# Nanobody recognition of a glyoxalase/bleomycin resistance protein/dioxygenase

The target is a glyoxalase/bleomycin resistance protein/dioxygenase from Pseudomonadota.

Target sequence: MAVQLNHTIVWSSDQTMSARFLAEILGRPAPTRFGHFDVVELDNGVSLDFADAKGSIHPQHYAFLISDADFDAVLSRIRERGLEYWADPMRHRPGEINHNNGGRGVYFPDPDGHFLEVITRPYGSSAAEPVASG

Starting nanobody, numbered sequentially along the chain: QVQLQESGGGLVQAGGSLRLSCAASGTTVRINGIGWYRQAPGKEREFVAAIILEGELSYADSVKGRFTISRDNAKNTVYLQMNSLKPEDTAVYYCAVLRDNPETGARRFYWGQGTQVTVSS

The two are predicted to dock like this:
Amino acid sequence: MAVQLNHTIVWSSDQTMSARFLAEILGRPAPTRFGHFDVVELDNGVSLDFADAKGSIHPQHYAFLISDADFDAVLSRIRERGLEYWADPMRHRPGEINHNNGGRGVYFPDPDGHFLEVITRPYGSSAAEPVASG
Amino acid sequence: QVQLQESGGGLVQAGGSLRLSCAASGTTVRINGIGWYRQAPGKEREFVAAIILEGELSYADSVKGRFTISRDNAKNTVYLQMNSLKPEDTAVYYCAVLRDNPETGARRFYWGQGTQVTVSS
Repeated sequence: MAVQLNHTIVWSSDQTMSARFLAEILGRPAPTRFGHFDVVELDNGVSLDFADAKGSIHPQHYAFLISDADFDAVLSRIRERGLEYWADPMRHRPGEINHNNGGRGVYFPDPDGHFLEVITRPYGSSAAEPVASG
Repeated sequence: QVQLQESGGGLVQAGGSLRLSCAASGTTVRINGIGWYRQAPGKEREFVAAIILEGELSYADSVKGRFTISRDNAKNTVYLQMNSLKPEDTAVYYCAVLRDNPETGARRFYWGQGTQVTVSS
């Protein structure tokens, strides 16, 4: 059996708000409470399990591969919420998106400073290459 | 294949009681835990109660003291005893489990079909 990420915890100051934020930005179904977590399901069978932290939250980076068709809707929801966003991980290009890897990408924060990214093509791709078949 | 089947819904007067059942196959309620959820017309589905790891119980604030979740491991069934019912408890009630698809490994919720609970004033 291959090694696969099955789930991970996302620490938050308000797990209900943070899980809803991510689900709404990505266009996912509303989070479902299970045990101590608010759960956001991803299309590749991984879940993000949001939980309230009791102490400080160390920002993590989460990158999501989305379709090109979905990118406009995601970017629109980022803009509607008045979030800062950047073309790059060093935050040198505010209010811009990038066209790396033959697609589009953008970085933005979650409510607790986790650094989120959406991309439309895998790293190392080019516009001339077909999307990898699954 | 994971399947969940709710039963026990119906029409009841305010102040009355109902017991819902969630019969499971393809998953074990002792190990995986089962949650109850409800959805009223025009509202998002909301958490009601769960019995989770090592029998830990969790309830939404709106039902604490009125609803009791329990399980019968021999029958592979989880129950929701609903007492002192109010009109605002009117909803379709679902049970669900979060677990891996045994064929693909994908982690997902498996939902029952739902059972209607209607509480008249």

All structures and changes in binding described here are computed predictions, not measurements.

Round 1. The edits V29S and R30S replace a branched hydrophobic side chain and a long cationic one in the binder's CDR1, neither of which is in steady contact with the target. The pair is predicted to be beneficial, and the variant becomes the parent sequence. The serines make no steady contact either, so the interface offers no explanation. Small polar residues may simply suit this stretch of the loop.

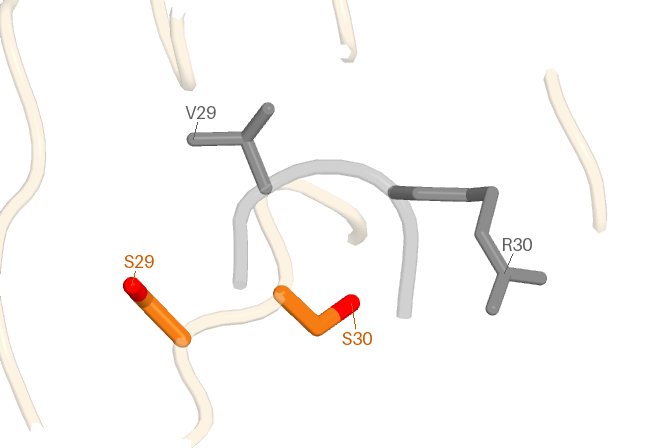
V29S and R30S, with the old binder laid onto the new pose and no target residue near enough to draw; in the close-ups, old side chains are gray, new ones orange and target residues blue. The close-ups each come from a single predicted structure, whose polar contacts are dashed; the text goes by what most predictions agree on, which may be fewer bonds.

Round 2. Three edits fall in CDR3: D100T, A106Y and F109Y. In the parent, D100 hydrogen-bonds to target N6 and A106 grazes target G45. F109 packs against target T32, F34, V39 and E41, while its backbone hydrogen-bonds to E41. The variant is a much poorer predicted binder and is discarded. It has no reliable pose from which to read new contacts. The tyrosine at 109 may push a hydroxyl into a closely fitted, partly hydrophobic site, or the one at 106 may be too bulky, but the three effects cannot be separated.

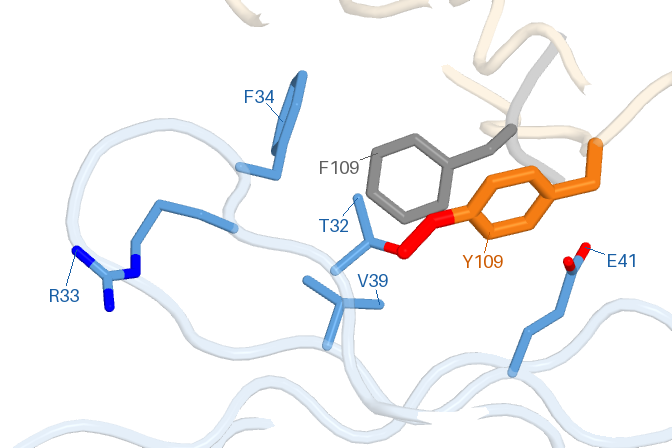
F109Y beside target T32, R33, F34, V39 and E41.

Round 3. R107K is combined with F109Y. Binder R107 lies against target N6 and H7, pairs backbone to backbone with G45, hydrogen-bonds to S47 and forms a salt bridge with D49; F109 occupies the site around target F34 and V39. These edits are predicted to be strongly deleterious, and the parent stands. Again the complex cannot be modelled with confidence. Lysine keeps the charge but lacks the flat guanidinium group that can engage several partners at once. F109Y is also suspect, being common to this round and the previous one, although it is not tested alone.

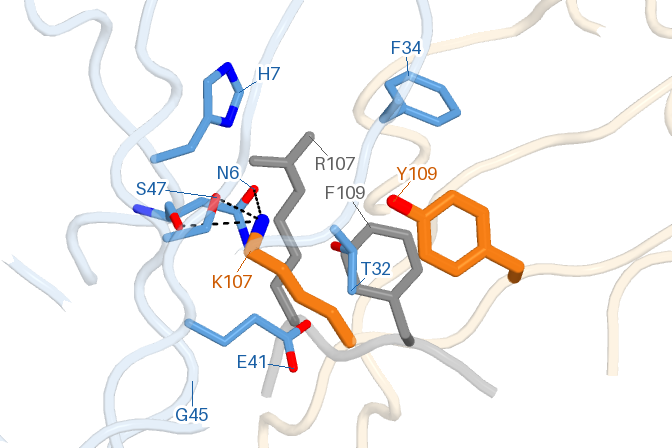
R107K and F109Y with target N6, H7, T32, F34, E41, G45 and S47.

Round 4. G33F in CDR1 is paired with A106Q in CDR3. Both original residues are small and only brush the target, G33 at F34 and A106 at G45. The combination is predicted to be very harmful and is not kept. No dependable binding geometry emerges. Lack of room is a plausible cause, since a light contact by a small residue need not mean that a large one will fit. Replacing glycine also narrows the backbone conformations open to CDR1.

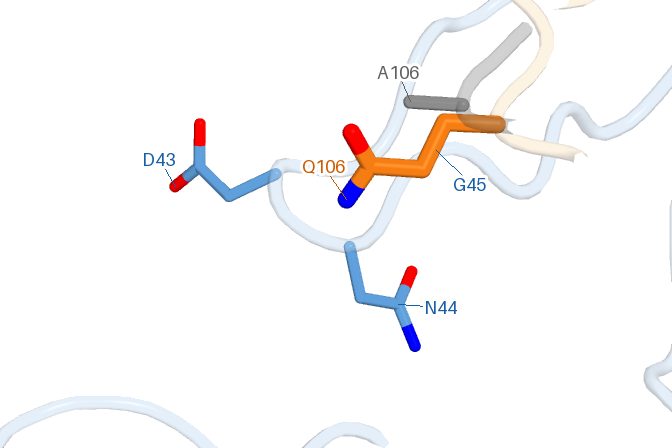
A106Q near target D43, N44 and G45.

Round 5. The edits are I52L in CDR2 and N101D in CDR3. I52 packs against the target loop residues G35 and H36, whereas N101 has no steady partner. The result is a better predicted binder, which takes over as the parent sequence. L52 touches G35 and H36 only lightly and D101 remains out of contact, but binder L53 now packs on target F34 and binder A106 on target G45. Moving the side-chain branch away from the backbone at 52 may let the loops settle differently, though the new charge at 101 could also contribute.

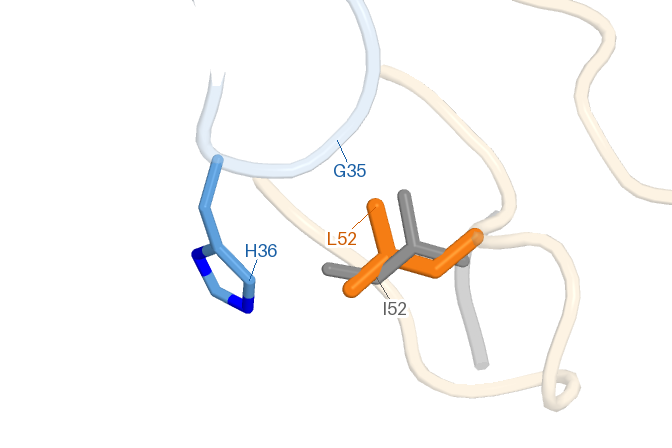
I52L beside target G35 and H36.

Round 6. S29V restores the starting valine, and N32E adds a negative charge to CDR1. Neither S29 nor N32 has a steady contact with the target. The pair is predicted to be deleterious, so the parent is retained. The new side chains also stay clear of the target. Elsewhere, binder L53 loses its packing on target F34, while a like-charge approach between binder E44 and target E24 disappears. These mixed, indirect changes leave the cause uncertain.

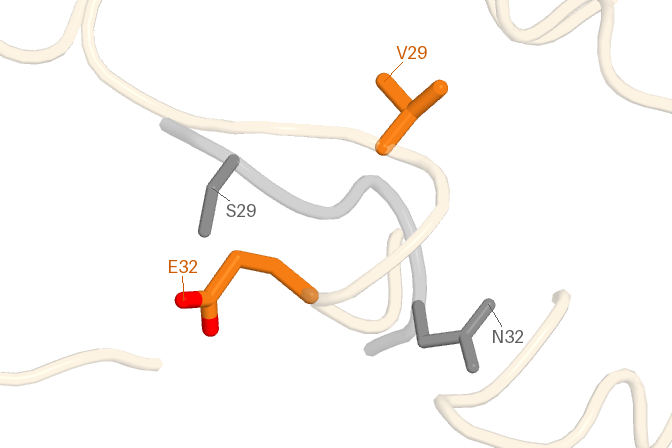
N32E and S29V, with no target residue close enough to be drawn.

Round 7. N32E is next tried with R99T in CDR3, again replacing residues that lack steady target contacts. This variant is a poorer predicted binder and is set aside. Neither E32 nor T99 finds a partner. Binder L98 gains packing on target V39 and the E44–E24 repulsion is relieved, but binder L53 again leaves target F34. The shared edit suggests that glutamate at 32 sits poorly in this particular parent, without proving it.

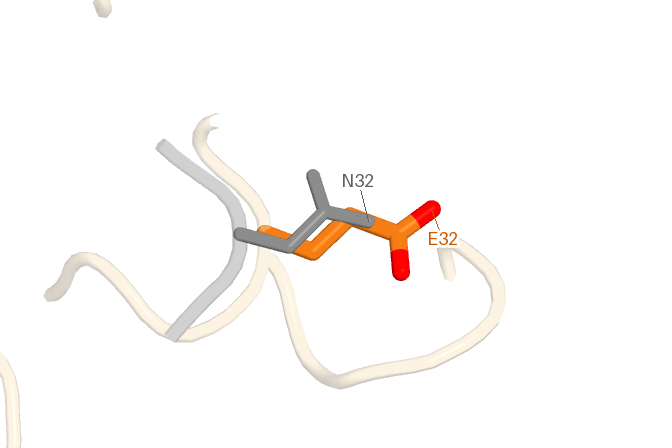
N32E, with no target residue within drawing range.

Round 8. L52D and F109I alter two hydrophobic residues of the binder. L52 lightly touches target G35 and H36, and F109 spans target T32, F34, V39 and E41. The edits are predicted to be harmful, and the parent sequence is unchanged. D52 keeps the same light touch. I109 retains the packing on F34 and E41 and the backbone hydrogen bond, but no longer packs on T32 or V39. Binder L53 also loses F34, although R107 gains a hydrogen bond to target H7. Isoleucine probably covers too little of the surface that the aromatic ring fills, and a carboxylate at 52 with no salt-bridge partner may add to the cost.

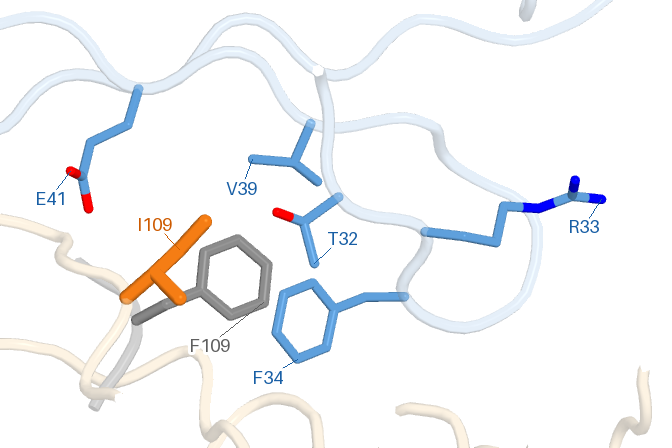
F109I among target T32, R33, F34, V39 and E41.

Round 9. N32E and I34A in CDR1 are combined with D100T in CDR3. N32 and I34 have no steady target contacts, and D100 hydrogen-bonds to target N6. The set is predicted to be strongly beneficial, and all three edits pass into the parent sequence. T100 preserves the bond to N6, so that bond does not need a charged side chain. E32 and A34 both now graze target F34, and binder L52 packs on it in place of L53. Binder E56 gains a hydrogen bond to target H36, the backbone of binder T104 gains one to target Q4, and the E44–E24 repulsion is gone.

One reading is that the smaller residue at 34 lets the binder close around the target's F34 ring, though no edit can be credited alone. N32E and D100T have both appeared in poorer predicted binders, which shows how little a combined result says about each member.

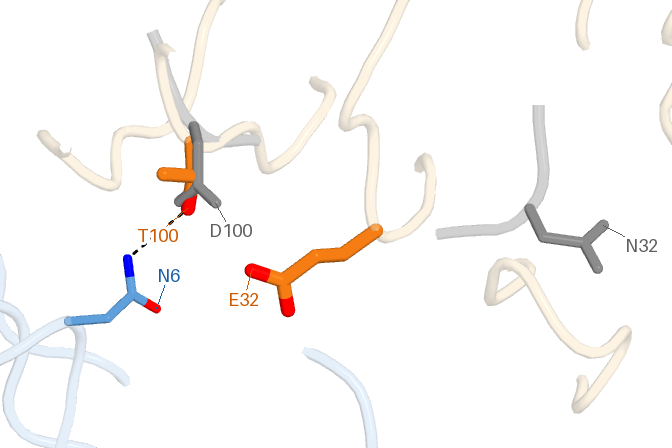
D100T and N32E, shown with target N6.

Round 10. S29V, E32N and L52I each return a position to its starting residue. In the parent, S29 is out of contact, E32 grazes target F34 and L52 packs against it. Predicted binding is much poorer, and the edits are dropped. V29 and N32 make no steady contact, and I52 packs on target G35 instead of F34. In CDR3, the backbone of G105 gains a hydrogen bond to target N6, but T104 loses its bond to Q4 and R108 loses one to the backbone of D43. Weaker enclosure of F34, together with a shift in CDR3, may account for the loss.

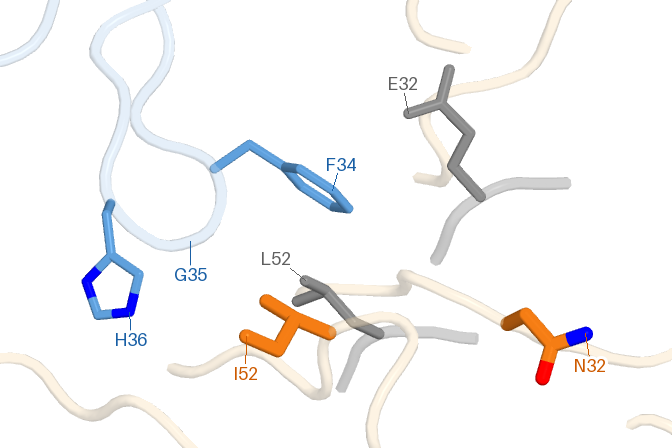
L52I and E32N with target F34, G35 and H36.

Round 11. The edits are L52T, T104I and G105R. L52 packs on target F34, the T104 backbone bonds to target Q4, and G105 lies lightly against target M1, Q4, N6 and G45. Together they are predicted to be deleterious and are not carried forward. R105 packs on Q4 and hydrogen-bonds to the backbone of target A2, and binder A50 picks up F34. However, T52 only skims F34, I104 has no steady contact, and binder R108 loses its bond to target D43. The new contacts near the target's N terminus apparently fail to repay those given up.

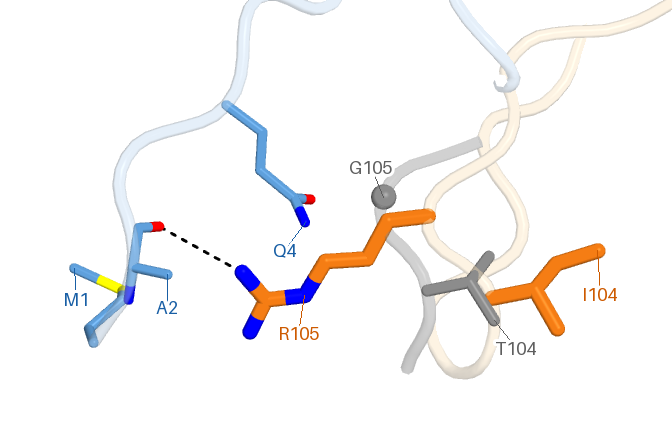
G105R and T104I beside target M1, A2 and Q4.

Round 12. G33V and G105H give side chains to two binder glycines, the first just touching target F34 and the second skirting target M1, Q4, N6 and G45. The variant is a far poorer predicted binder, so the parent remains. V33 packs on F34 and H105 on M1, but binder L52 moves from F34 to G35, and the bonds from binder T104 to target Q4 and from binder R108 to target D43 are lost. Each new side chain thus makes a contact, yet the added bulk or stiffness seems to disturb a better arrangement of its neighbours.

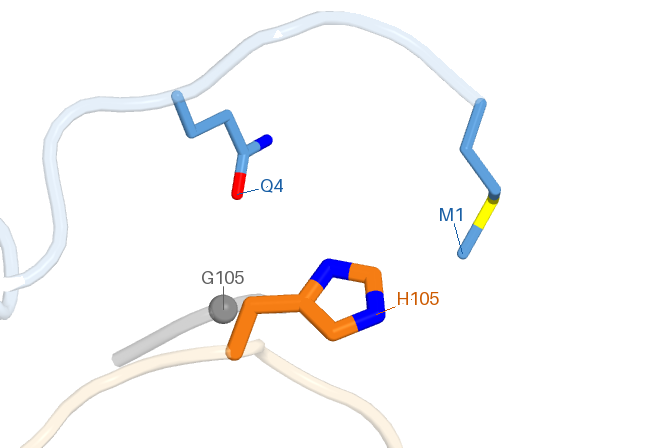
G105H near target M1 and Q4.

Round 13. S29V and E32N are made with L52 left in place. S29 has no steady partner, and E32 brushes target F34. The pair is predicted to be harmful and is rejected. Neither replacement holds a contact. Binder L52 gains packing on target G35, and CDR3 again trades the T104–Q4 and R108–D43 bonds for a bond from G105 to target N6. The CDR1 edits therefore appear sufficient to shift CDR3. Round 10 differs only by L52I and shows a larger predicted loss, which supports leucine over isoleucine in this background.

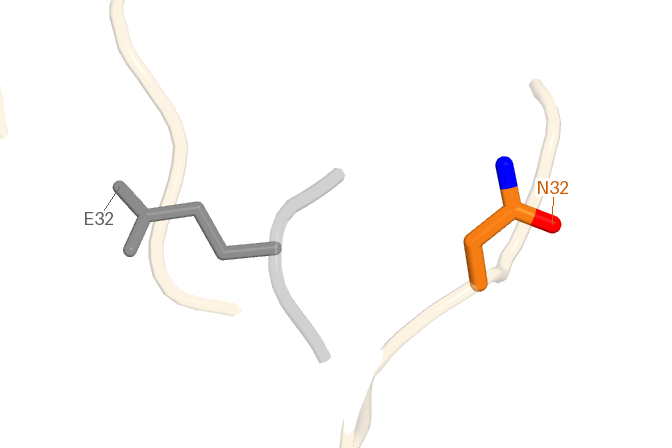
E32N, with the old binder laid onto the new pose and no target residue near enough to draw.

Round 14. R107L and F109T change two CDR3 residues. R107 engages target N6, H7, G45, S47 and D49, while F109 covers target T32, F34, V39 and E41. The edits are predicted to be severely deleterious, and the parent is kept. The variant cannot be placed on the target with confidence. Leucine can form neither the salt bridge nor the side-chain hydrogen bond of arginine, and threonine has much less packing surface than phenylalanine, so both anchors are probably weakened at once.

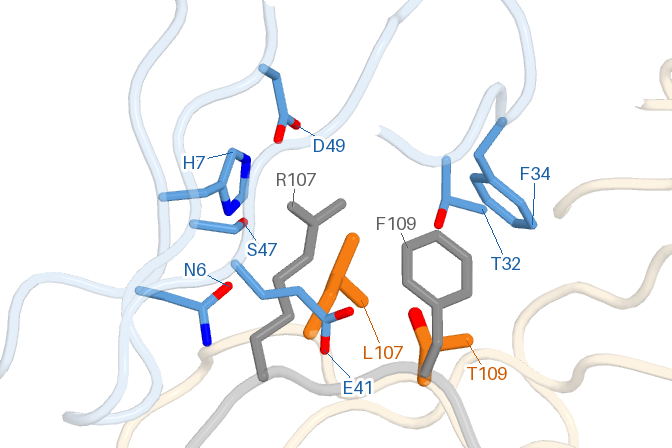
R107L and F109T laid onto the earlier design's pose, with target N6, H7, T32, F34, E41, S47 and D49.

Round 15. G33D accompanies L52I. Both original residues face target F34, G33 touching it lightly and L52 packing against it. The outcome is a poorer predicted binder, which is not adopted. D33 packs on F34, while I52 once more lies on target G35. Binder G105 gains a backbone bond to target N6, and binder R108 loses its bond to D43. Exchanging a leucine for a carboxylate beside an aromatic ring is likely a poor trade, since the charged group sheds water without gaining a counter-charge.

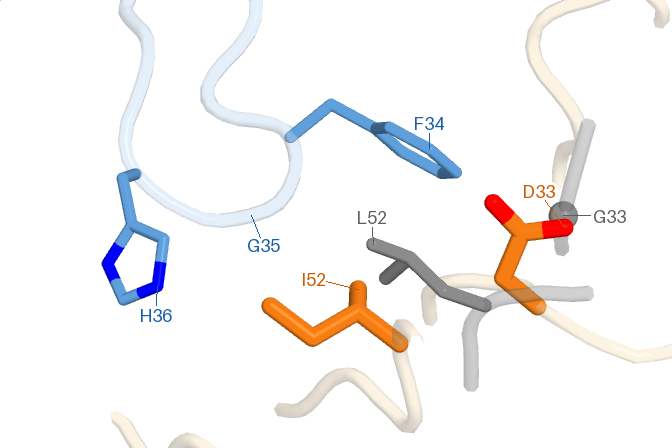
L52I and G33D beside target F34, G35 and H36.

The best design overall is the parent sequence established in round 9, carrying V29S, R30S, N32E, I34A, I52L, D100T and N101D. It is a far better predicted binder than the starting nanobody, and its interface is modelled with confidence.

Final sequence: QVQLQESGGGLVQAGGSLRLSCAASGTTSSIEGAGWYRQAPGKEREFVAAILLEGELSYADSVKGRFTISRDNAKNTVYLQMNSLKPEDTAVYYCAVLRTDPETGARRFYWGQGTQVTVSS

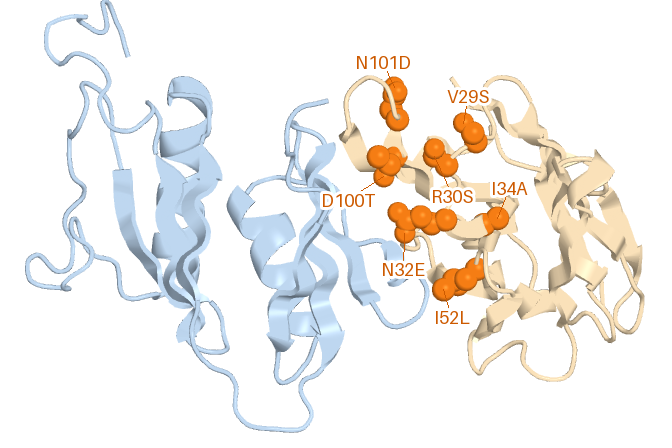
The whole final complex, with the target in pale blue, the binder in pale orange and the side chains that differ from the start as orange spheres.

Against this target, the predictions favor two anchors in the binder's CDR3: arginine at 107, reaching target S47 and D49, and phenylalanine at 109, covering target T32, F34, V39 and E41. Target F34 is best met by hydrophobic side chains, with binder L52 and L98 joining F109. Hydrogen bonds complete the fit, from binder T100 to target N6, E56 to H36, the T104 backbone to Q4, and R108 to the backbone of L42 and D43. The binder's framework, never edited here, adds Y37 and W111 on target T32, Y37 and F47 at target R33, and a salt bridge from E44 to target R20.

The predictions also favor keeping glycine at binder positions 33 and 105, alanine at 106, serine at 29, and E32 together with A34. They disfavor replacing either anchor, even conservatively, putting a β-branched or charged residue at 52, and enlarging the small loop residues to gain a contact. Because these edits are all made in combination, such preferences are firmer for the arrangement as a whole than for any single position.